Mutating an antibody Fv against a CENP-V/GFA domain-containing protein

Our target is a bacterial CENP-V/GFA domain-containing protein, with this sequence: MGLTGGCQCGAIRYEVEGDPLTHALCHCIDCRRSAGAPMVAWTMFPTEAIRITGAPTTYASSTHGRRMFCSTCGTGLFYTNDQNLPGITDIQSATFDDPDAVPAQAHVQTADRIGWMENAHELPSFERYPPQD

The starting Fv, numbered sequentially along each chain: VH: EVQLVESGGGLVQPGGSLRLSCAASGFDDFDYYMHWVRQAPGKGLEWVASILNDGSNPSYADSVKGRFTISADTSKNTAYLQMNSLRAEDTAVYYCARGLVRSFIHPFLFLYWGQGTLVTVSS VL: DIQMTQSPSSLSASVGDRVTITCRASQSIDNFLAWYQQKPGKAPKLLIYSAKYRFSGVPSRFSGSRSGTDFTLTISSLQPEDFATYYCQQTGFNPGTFGQGTKVEIK

Predicted structure:
């Protein structure tokens, strides 16, 4: 079963074969700042399993780290590191067309986790907006 | 360009001590596990110990617990294996290896290996 | 500990032969299996990870497959540089245990 996804505006699309090697929620500072989000969900795939349509823009986040995003809509999509992750591409799994197809397995880098995220699941929750009473 | 270089092997008497070093180079400044894997002469491979490169999360095989201590020095990108109370069965080539970053379900996948350092425990 | 049992312990083959090595896990390990190649006096090199994916730079004649707890490394056309010892290893569970090895020798 192949997974598909892409950026918000549709300029960049991808298809991926097979299951991810891992699916983790990363709380590290770099991921939080790069996405502007309290955590980022990553699915690792062999790079050869991914077919991309469109041309993502690349930011060199470290000597070997590359963060790829859509310059039109700003959606973060991929991460590669040819030294730490040889032959592997991370996909931000929230950008899958069906993000429930592959559940997350673990939190990583919780040493950098925003403190209030530890108990985020205990916050009041509403299926839509809170009631106006 | 990625390199792992072991050092510190040698001949030691039973009950003695040695300290092995594994210097890593050519990697980004990223959290990764460093591992020691050993191979007795003419035998197969056995995982010995692991540590995150910042010195946290040490882990040991049962055969070496209490005798060996793994440590790391982030400033030198170097892991160490302090081997105490050495026994004849610890005689082996000791390899250091680097695992896959963020692979919590593949914690023992060894992507890169050093060339090894020989430890001989003999009276 | 999860036992990894390789078969055969050794084999003799000629250049050009198809070689098959099997590895059985004592319990389910999903696809958490790697294959390594080791030449005499050298460190092991990773060949296959996640049961079937070739590591960077590994020739396409190497392939891996899984059927339940049985795993197979296949060399489709043996080359002179492939005479070595091959190890399987389960990668997912502490401790990461290796098979005992399969020596591939020239006939």
């Amino acid at each position: 079963m192949g997974l598909t996804g892409g950026c918000q505006c549709g300029a960049i699309r991808y298809e991926v074969e097979g299951d991810p090697l891992t699916h983790a929620l990363c709380h590290c500072i770099d991921c939080r700042r790069s996405a502007g989000a309290p955590m980022v969900a990553w699915t690792m795939f062999p790079t050869e399993a991914i077919r991309i349509t469109g041309a993502p823009t690349t930011y060199a986040s470290s000597t070997h780290g590359r963060r790829m995003f859509c310059s039109t809509c700003g959606t973060g999509l991929f991460y590669t590191n040819d030294q730490n992750l040889p032959g592997i591409t991370d996909i931000q799994s929230a950008t899958f067309d069906d993000p429930d197809a592959v559940p997350a397995q673990a939190h990583v880098q919780t040493a950098d986790r925003i403190g209030w995220m530890e108990n985020a699941h205990e916050l009041p929750s509403f299926e839509r907006y809170p009631p106006q009473d | 360009e990625v390199q792992l270089v072991e050092s510190g092997g040698g001949l030691v008497q039973p009950g003695g001590s040695l300290r092995l070093s594994c210097a890593a180079s050519g990697f980004d400044d990223f959290d990764y596990y460093m591992h020691w894997v050993r191979q007795a002469p003419g035998k197969g491979l056995e995982w010995v110990a692991s540590i995150l490169n910042d010195g946290s999360n040490p882990s040991y095989a049962d055969s070496v617990k209490g005798r060996f201590t793994i440590s790391a020095d982030t400033s030198k990108n170097t892991a160490y294996l302090q081997m105490n109370s050495l026994r004849a069965e610890d005689t082996a080539v000791y390899y250091c290896a680097r695992g896959l970053v963020r692979s919590f379900i593949h914690p023992f996948l060894f992507l890169y290996w050093g060339q090894g350092t020989l430890v001989t425990v003999s009276s | 500990d999860i036992q990894m049992t390789q078969s055969p312990s050794s084999l003799s083959a000629s250049v050009g032969d198809r070689v098959t090595i099997t590895c059985r896990a004592s319990q389910s390990i999903d696809n958490f299996l790697a294959w390594y190649q080791q030449k005499p006096g050298k460190a092991p090199k990773l060949l296959i990870y996640s049961a079937k994916y070739r590591f960077s730079g590994v020739p396409s004649r190497f392939s891996g497959s899984r059927s339940g707890t049985d795993f197979t490394l296949t060399i489709s056309s043996l080359q002179p540089e492939d005479f070595a010892t091959y190890y399987c290893q389960q990668t997912g569970f502490n401790p990461g245990t290796f098979g005992q090895g399969t020596k591939v020798e020239i006939k």

Every structure here is computed, and everything said about binding is inferred from those predictions, with nothing measured.

We begin with L:p.Tyr49Met, which leaves predicted affinity about level. (H: and L: mark the binder's heavy and light chains; unprefixed residues are the target's.) The framework tyrosine rests against Leu21, while methionine reaches Pro46 and Ile88 instead. Elsewhere, H:Asp28 loses touch with Thr63 and the Gly65 backbone. One hydrophobic contact seems to substitute for another, and the starting Fv remains our working design.

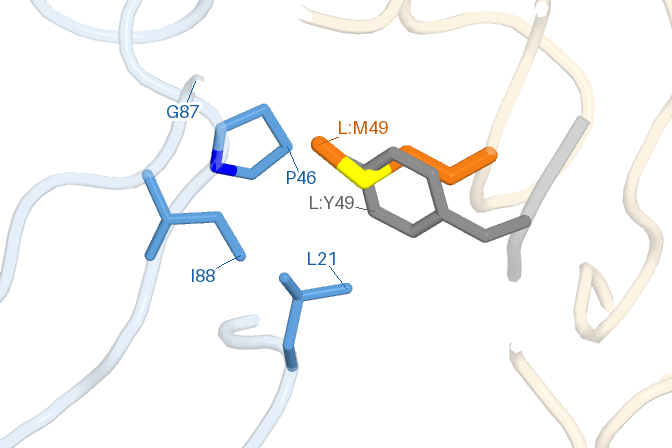
L:p.Tyr49Met near target Leu21, Pro46 and Ile88, with the old side chain gray, the new one orange and the target blue. The close-ups each come from a single predicted structure, whose polar contacts are dashed; the text goes by what most predictions agree on, which may be fewer bonds.

The next mutant combines H:p.Arg98Thr, H:p.Val101Ser and L:p.Tyr53Leu, and it scores below the working design. In CDR-H3, the arginine hydrogen-bonds to Asn84 and the valine packs against it, while the CDR-L2 tyrosine lies on Pro46. Smaller side chains may fall short of these partners, but the mutant has no reliable modelled pose in which to check.

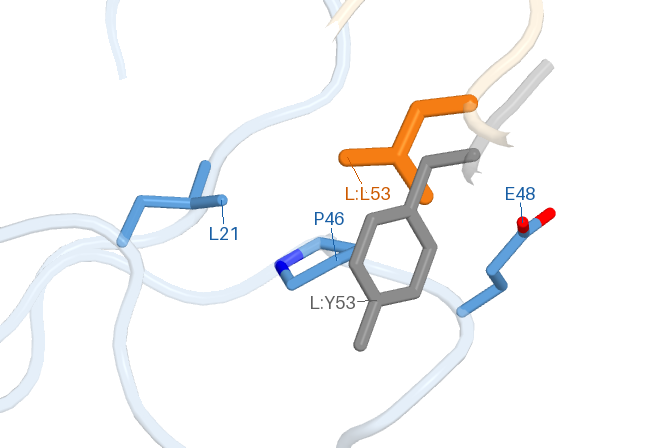
L:p.Tyr53Leu beside target Leu21, Pro46 and Glu48.

With L:p.Tyr49Thr alone, predicted affinity falls. The complex cannot be placed with confidence, so we can only infer why: short, branched threonine probably reaches neither Leu21, as tyrosine does, nor Pro46 and Ile88, as methionine does.

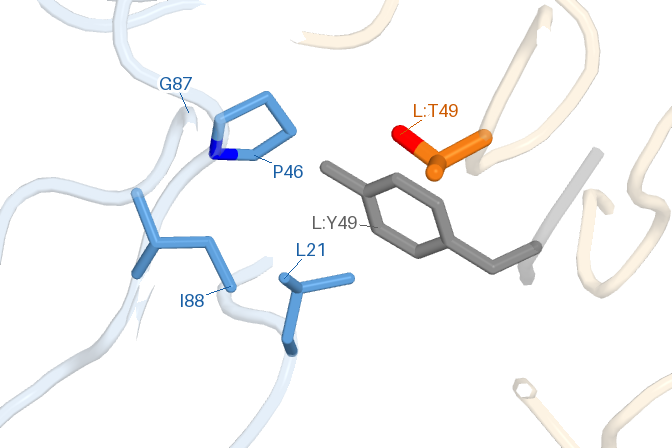
L:p.Tyr49Thr near target Leu21, Pro46 and Ile88.

Together, H:p.Phe27Tyr, L:p.Tyr49Glu, L:p.Ser50Glu and L:p.Tyr53Phe rank lower. Beforehand, H:Phe27 grazes Gln83 and Asn84, L:Ser50 grazes Leu21, and the tyrosines cover Leu21 and Pro46. Glutamates could be unwelcome on a hydrophobic patch near acidic Glu48, although the pose is too uncertain to single them out.

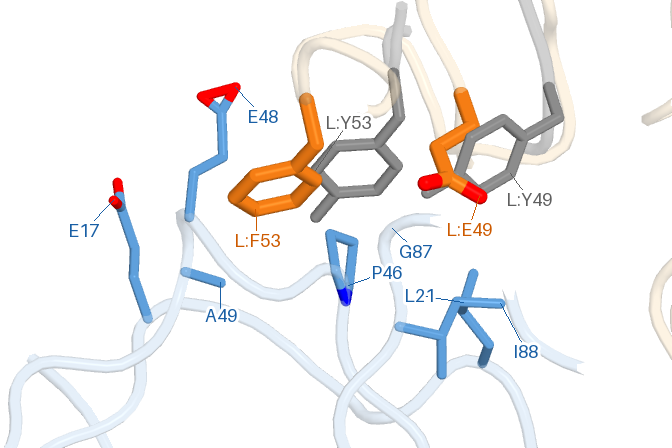
L:p.Tyr53Phe and L:p.Tyr49Glu near target Leu21, Pro46 and Glu48.

The combination H:p.Asp28His, H:p.Leu100Trp, H:p.Arg102Tyr and H:p.Phe104Met is predicted to diminish binding. It replaces an aspartate hydrogen-bonded to Ser62 and Asn81, a leucine skimming Leu85, an arginine paired with Asp90, and a ring spread over Thr22, Ala24 and Ala106. Much is disturbed at once, and no dependable pose emerges to apportion the loss.

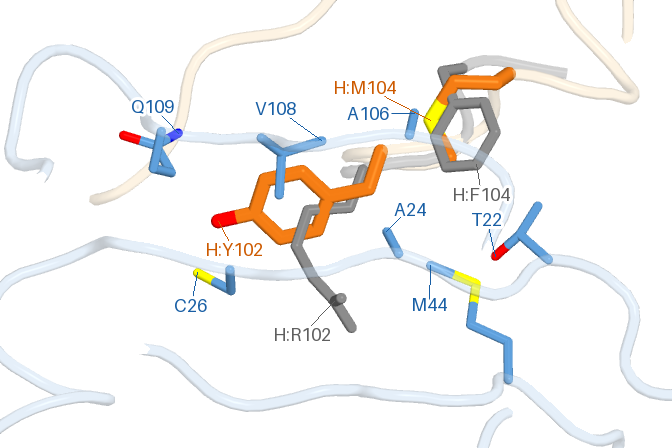
H:p.Arg102Tyr and H:p.Phe104Met among target Thr22, Ala24, Met44 and Val108.

Now take H:p.Ser103Leu, in CDR-H3. Predicted affinity rises. Serine has no lasting contact, whereas leucine packs against Leu21 and Met44, plausibly burying hydrophobic surface that was going unused. Its neighbours engage too: H:Leu100 settles on Leu85, and H:Arg102 touches Ala24 and hydrogen-bonds to Thr22 through its own backbone. This becomes the working design.

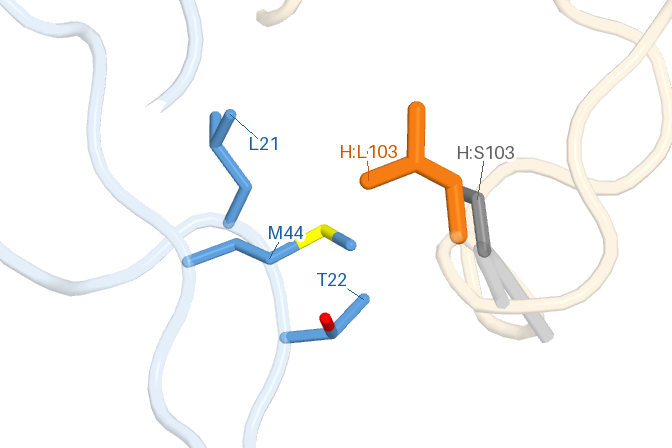
H:p.Ser103Leu with target Leu21, Thr22 and Met44.

On that background, H:p.Leu100Gly ranks far lower. Glycine has no side chain to lay against Leu85, and it also makes a loop more flexible. Either effect could matter, and the model offers no trustworthy pose to separate them.

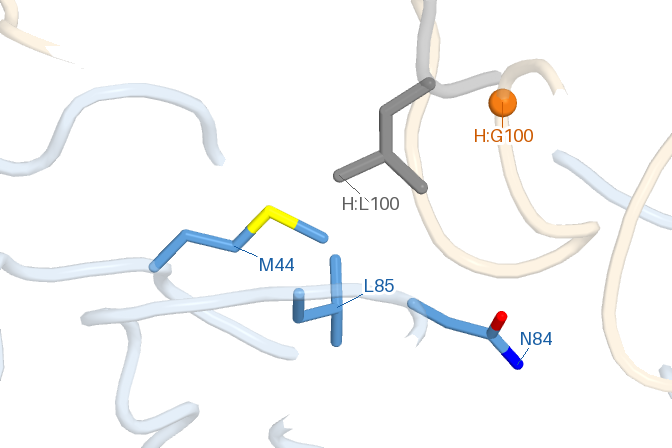
H:p.Leu100Gly near target Met44, Asn84 and Leu85.

A mutant carrying H:p.Tyr33Ser, H:p.Ile105Leu, H:p.His106Tyr and L:p.Asn31Arg scores above the working design. H:Tyr106 packs on Leu21, which histidine only brushed, and L:Arg31 in CDR-L1 hydrogen-bonds to the Pro20 backbone, where asparagine had no steady partner. H:Leu105 keeps the Thr22 contact, position H:33 stays off the target, and H:Arg102 lets go of Ala24. Better coverage around Leu21 is a reasonable explanation, though no mutation is isolated. We carry all four forward.

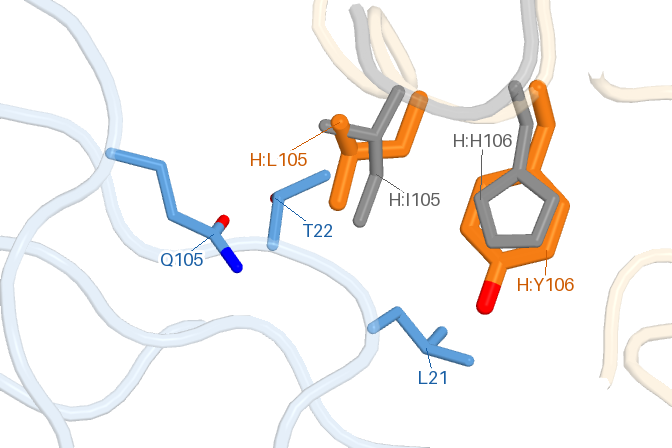
H:p.Ile105Leu and H:p.His106Tyr beside target Leu21, Thr22 and Gln105.

With H:p.Leu103Tyr, H:p.Tyr112Trp, L:p.Tyr49Leu and L:p.Phe55Val, predicted affinity falls sharply. H:Tyr103 keeps Met44 but loses Leu21, although L:Leu49 still reaches that residue. Pro86 loses its aromatic partners, as H:Trp112 shifts to Asn84 and L:Val55 makes no steady contact. The H:Leu100 contact with Leu85 and the H:Asp28 bond to Asn81 also go. New hydrogen bonds to Gln83 and Thr22 apparently cannot make up the difference.

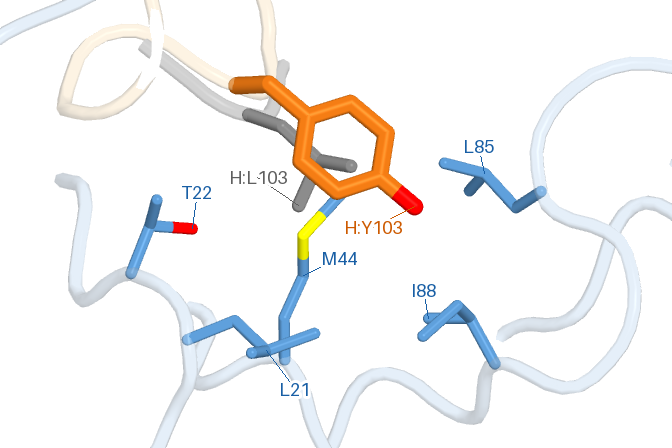
H:p.Leu103Tyr among target Leu21, Met44 and Leu85.

Next come H:p.Phe30Tyr, H:p.Arg102Ala, H:p.Phe104Trp and L:p.Arg54Tyr, which score far below the working design. H:Tyr30 gives up the packing on Asn84, and H:Ala102 touches Met44 but cannot form the salt bridge to Asp90. H:Trp104 keeps most of phenylalanine's partners but misses Gln105, while L:Tyr54 packs on Glu48, which arginine hardly reached. The losses may add up, but we cannot say which dominates.

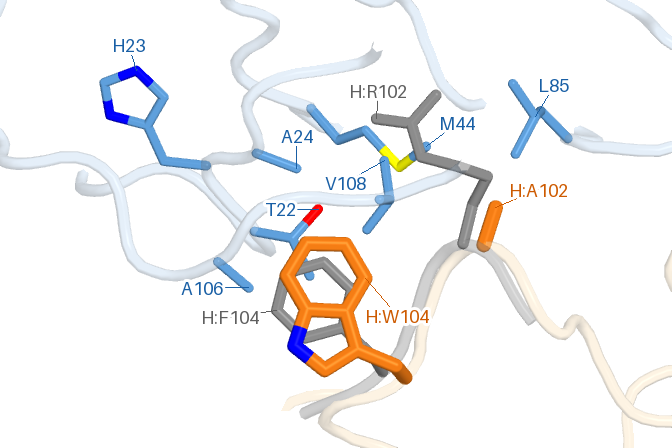
H:p.Phe104Trp and H:p.Arg102Ala with target Thr22, Ala24, Met44 and Val108.

For H:p.Met34Ile, H:p.Arg102Glu, H:p.Tyr106Phe and H:p.Leu111Thr, the ranking hardly moves, so we keep the working design. Reversing the charge removes the Asp90 salt bridge, yet H:Glu102 packs on Met44 and Leu85, and H:Arg98 gains a bond to the Asn84 backbone. H:Phe106 holds Leu21, and position H:34 contacts nothing. H:Thr111 and H:Tyr112 come off Pro86, and H:Asp28 releases Asn81. The salt bridge thus looks dispensable, at least in this company.

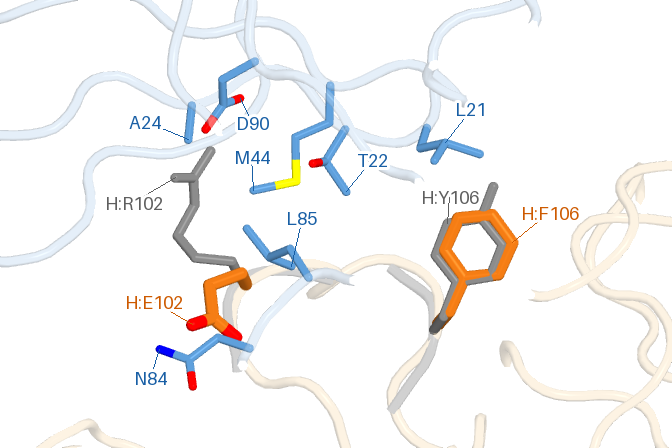
H:p.Arg102Glu and H:p.Tyr106Phe near target Leu21, Met44, Leu85 and Asp90.

Combining H:p.Phe30Arg, H:p.Tyr112Arg, L:p.Arg31Val and L:p.Phe55Tyr is predicted to diminish binding. The new arginines abandon Asn84 and Pro86, where the rings had packed, and valine cannot donate the side-chain hydrogen bond to Pro20. L:Tyr55 stays on Pro86 and H:Asp29 picks up Asn84, but that seems too little compensation.

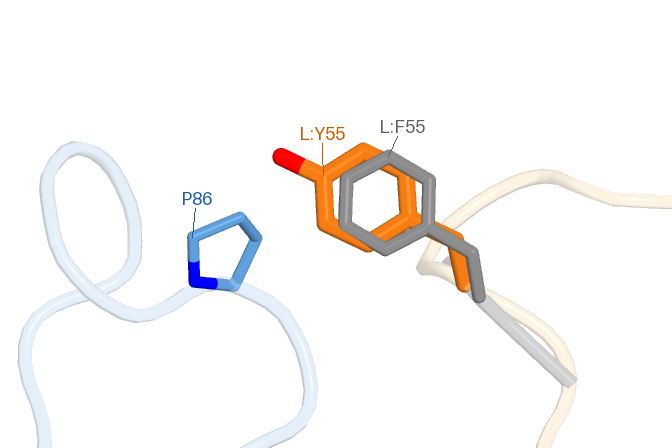
L:p.Phe55Tyr beside target Pro86.

The mutant with H:p.Gly26Tyr, H:p.Arg102Trp and L:p.Arg54Asn ranks lower. Tryptophan keeps Met44 and adds Cys26, Val108 and Gln109, at the expense of the Asp90 salt bridge. H:Tyr26 only skims Gln83, as glycine did, and L:Asn54 loses a faint contact with Glu48. Broader packing does not guarantee a better prediction, and these contacts leave the drop largely unexplained.

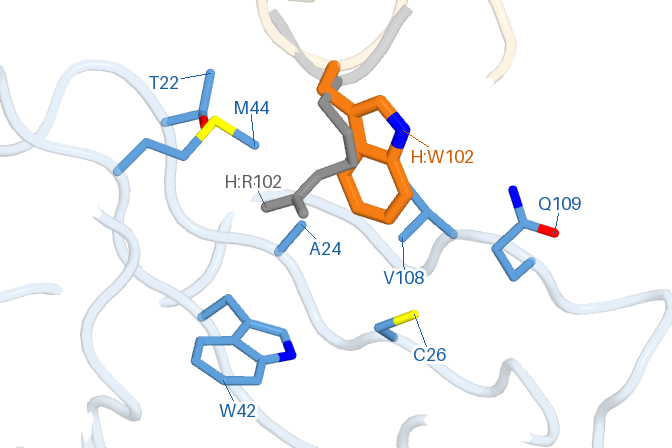
H:p.Arg102Trp among target Cys26, Met44, Val108 and Gln109.

Predicted affinity falls with H:p.Asp31Ser, H:p.Arg102Phe, H:p.Phe110Leu and H:p.Leu111Asp. In CDR-H1, serine loses aspartate's hydrogen bond to Gln109. H:Phe102 retains Met44 without the salt bridge, H:Asp111 all but leaves Pro86, and position H:110 remains off the target. H:Leu100 also slips from Leu85, while H:Arg98 gains a bond to the Gln83 backbone.

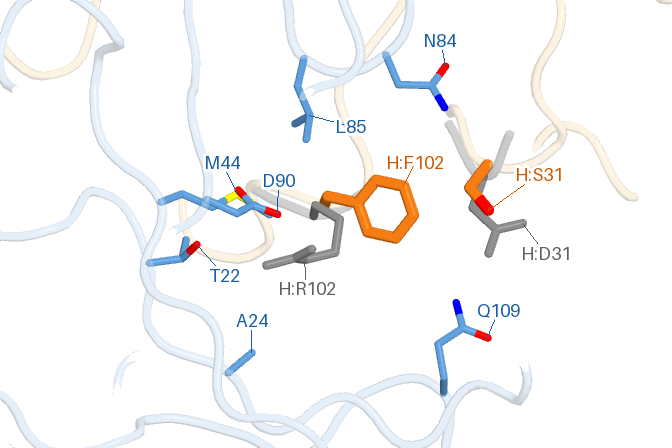
H:p.Arg102Phe and H:p.Asp31Ser near target Met44, Asp90 and Gln109.

By itself, H:p.Leu111Asp scores about even with the working design, which we retain. Packing on Pro86 again fades, H:Leu100 leaves Leu85, and H:Asp28 loses its His64 packing and Asn81 bond. In exchange, H:Arg98 bonds to the Gln83 backbone and H:Arg102 reaches Leu85. This position appears tolerant, which suggests that the previous mutant's drop involves its other mutations.

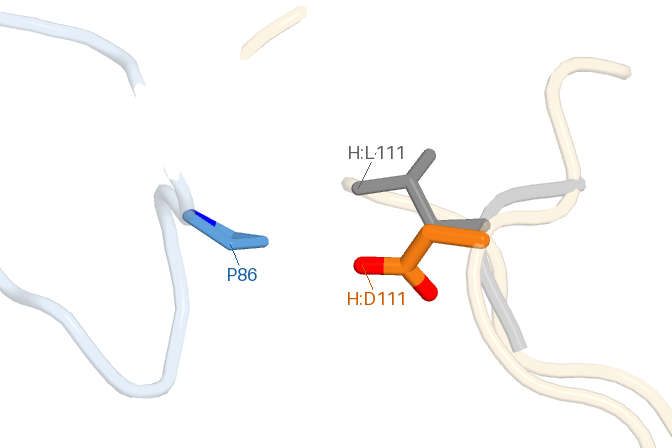
H:p.Leu111Asp beside target Pro86.

The set H:p.Tyr32His, H:p.Met34Ile and L:p.Ser56Ile is predicted to boost binding. In CDR-L2, serine touches Pro86, and the larger, hydrophobic isoleucine extends that contact to Gly87. Neither heavy-chain position contacts the target steadily, before or after. The added packing is the visible explanation, but the other mutations could help by shaping CDR-H1. All three enter the working design.

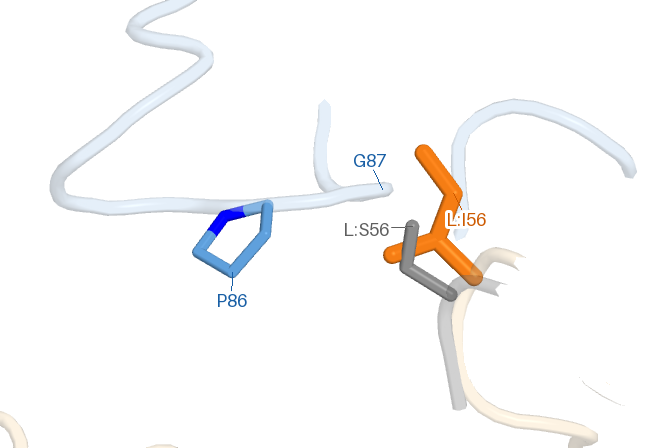
L:p.Ser56Ile with target Pro86 and Gly87.

With H:p.Asp28Ile, H:p.Arg98Ser, H:p.Phe104Asn and L:p.Ile56Tyr, the design ranks much lower. Isoleucine cannot reproduce aspartate's hydrogen bonds to Ser62, Asn81 and the His64 backbone, and its own backbone bonds to Asn84 instead. H:Ser98 loses Asn84, H:Asn104 trades broad packing for a hydrogen bond to Thr22, and L:Tyr56 keeps Pro86 without Gly87. Packing on Gln83, Leu85 and Thr22 is lost elsewhere, and scattered new hydrogen bonds do not appear to replace it.

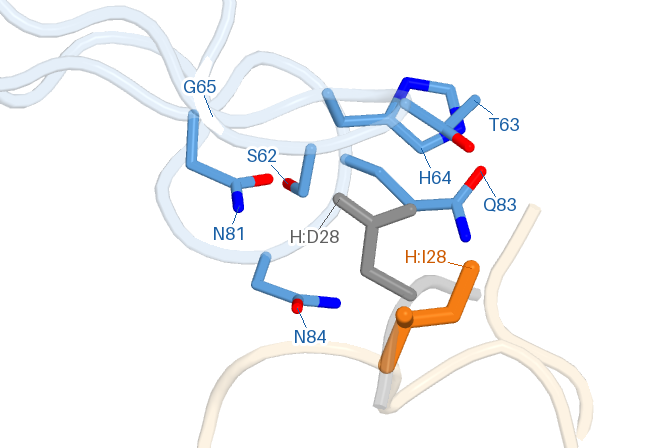
H:p.Asp28Ile near target Ser62, His64, Asn81 and Asn84.

The best design is therefore the working design we have just used. It carries H:p.Tyr32His, H:p.Tyr33Ser, H:p.Met34Ile, H:p.Ser103Leu, H:p.Ile105Leu, H:p.His106Tyr, L:p.Asn31Arg and L:p.Ser56Ile, and it ranks far higher than the start, with a moderately confident predicted interface.

Here is its sequence: VH: EVQLVESGGGLVQPGGSLRLSCAASGFDDFDHSIHWVRQAPGKGLEWVASILNDGSNPSYADSVKGRFTISADTSKNTAYLQMNSLRAEDTAVYYCARGLVRLFLYPFLFLYWGQGTLVTVSS VL: DIQMTQSPSSLSASVGDRVTITCRASQSIDRFLAWYQQKPGKAPKLLIYSAKYRFIGVPSRFSGSRSGTDFTLTISSLQPEDFATYYCQQTGFNPGTFGQGTKVEIK

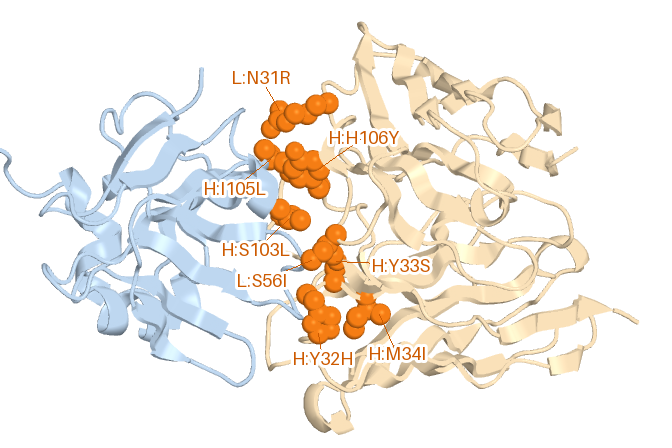
The whole final complex, with the target pale blue, the binder pale orange and the side chains that differ from the start as orange spheres.

So what does this target want? The predictions favor hydrophobic coverage of Leu21, Met44 and Leu85. The clearest evidence comes from single mutations: leucine over serine at H:103, leucine over glycine at H:100, and tyrosine or methionine over threonine at L:49. Evidence from combined mutations, which is less direct, favors aromatic rings at H:106 against Leu21 and L:53 against Pro46, and phenylalanine at H:104 across Thr22, Ala24 and Val108. Around Asn84, Pro86 and Gly87, it supports keeping H:Phe30, H:Tyr112, L:Phe55 and L:Ile56.

Among polar contacts, the predictions favor retaining H:Asp28 for Ser62 and Asn81, H:Asp31 for Gln109, and H:Arg98 for Asn84, though none is tested alone. Arginine suits H:102 opposite Asp90, but one mutant with glutamate there holds level, and H:111 is forgiving. What the predictions discourage is shortening the side chains that reach the hydrophobic patches, swapping the packing rings for charged or small residues, and assuming that a bulkier ring will fit better.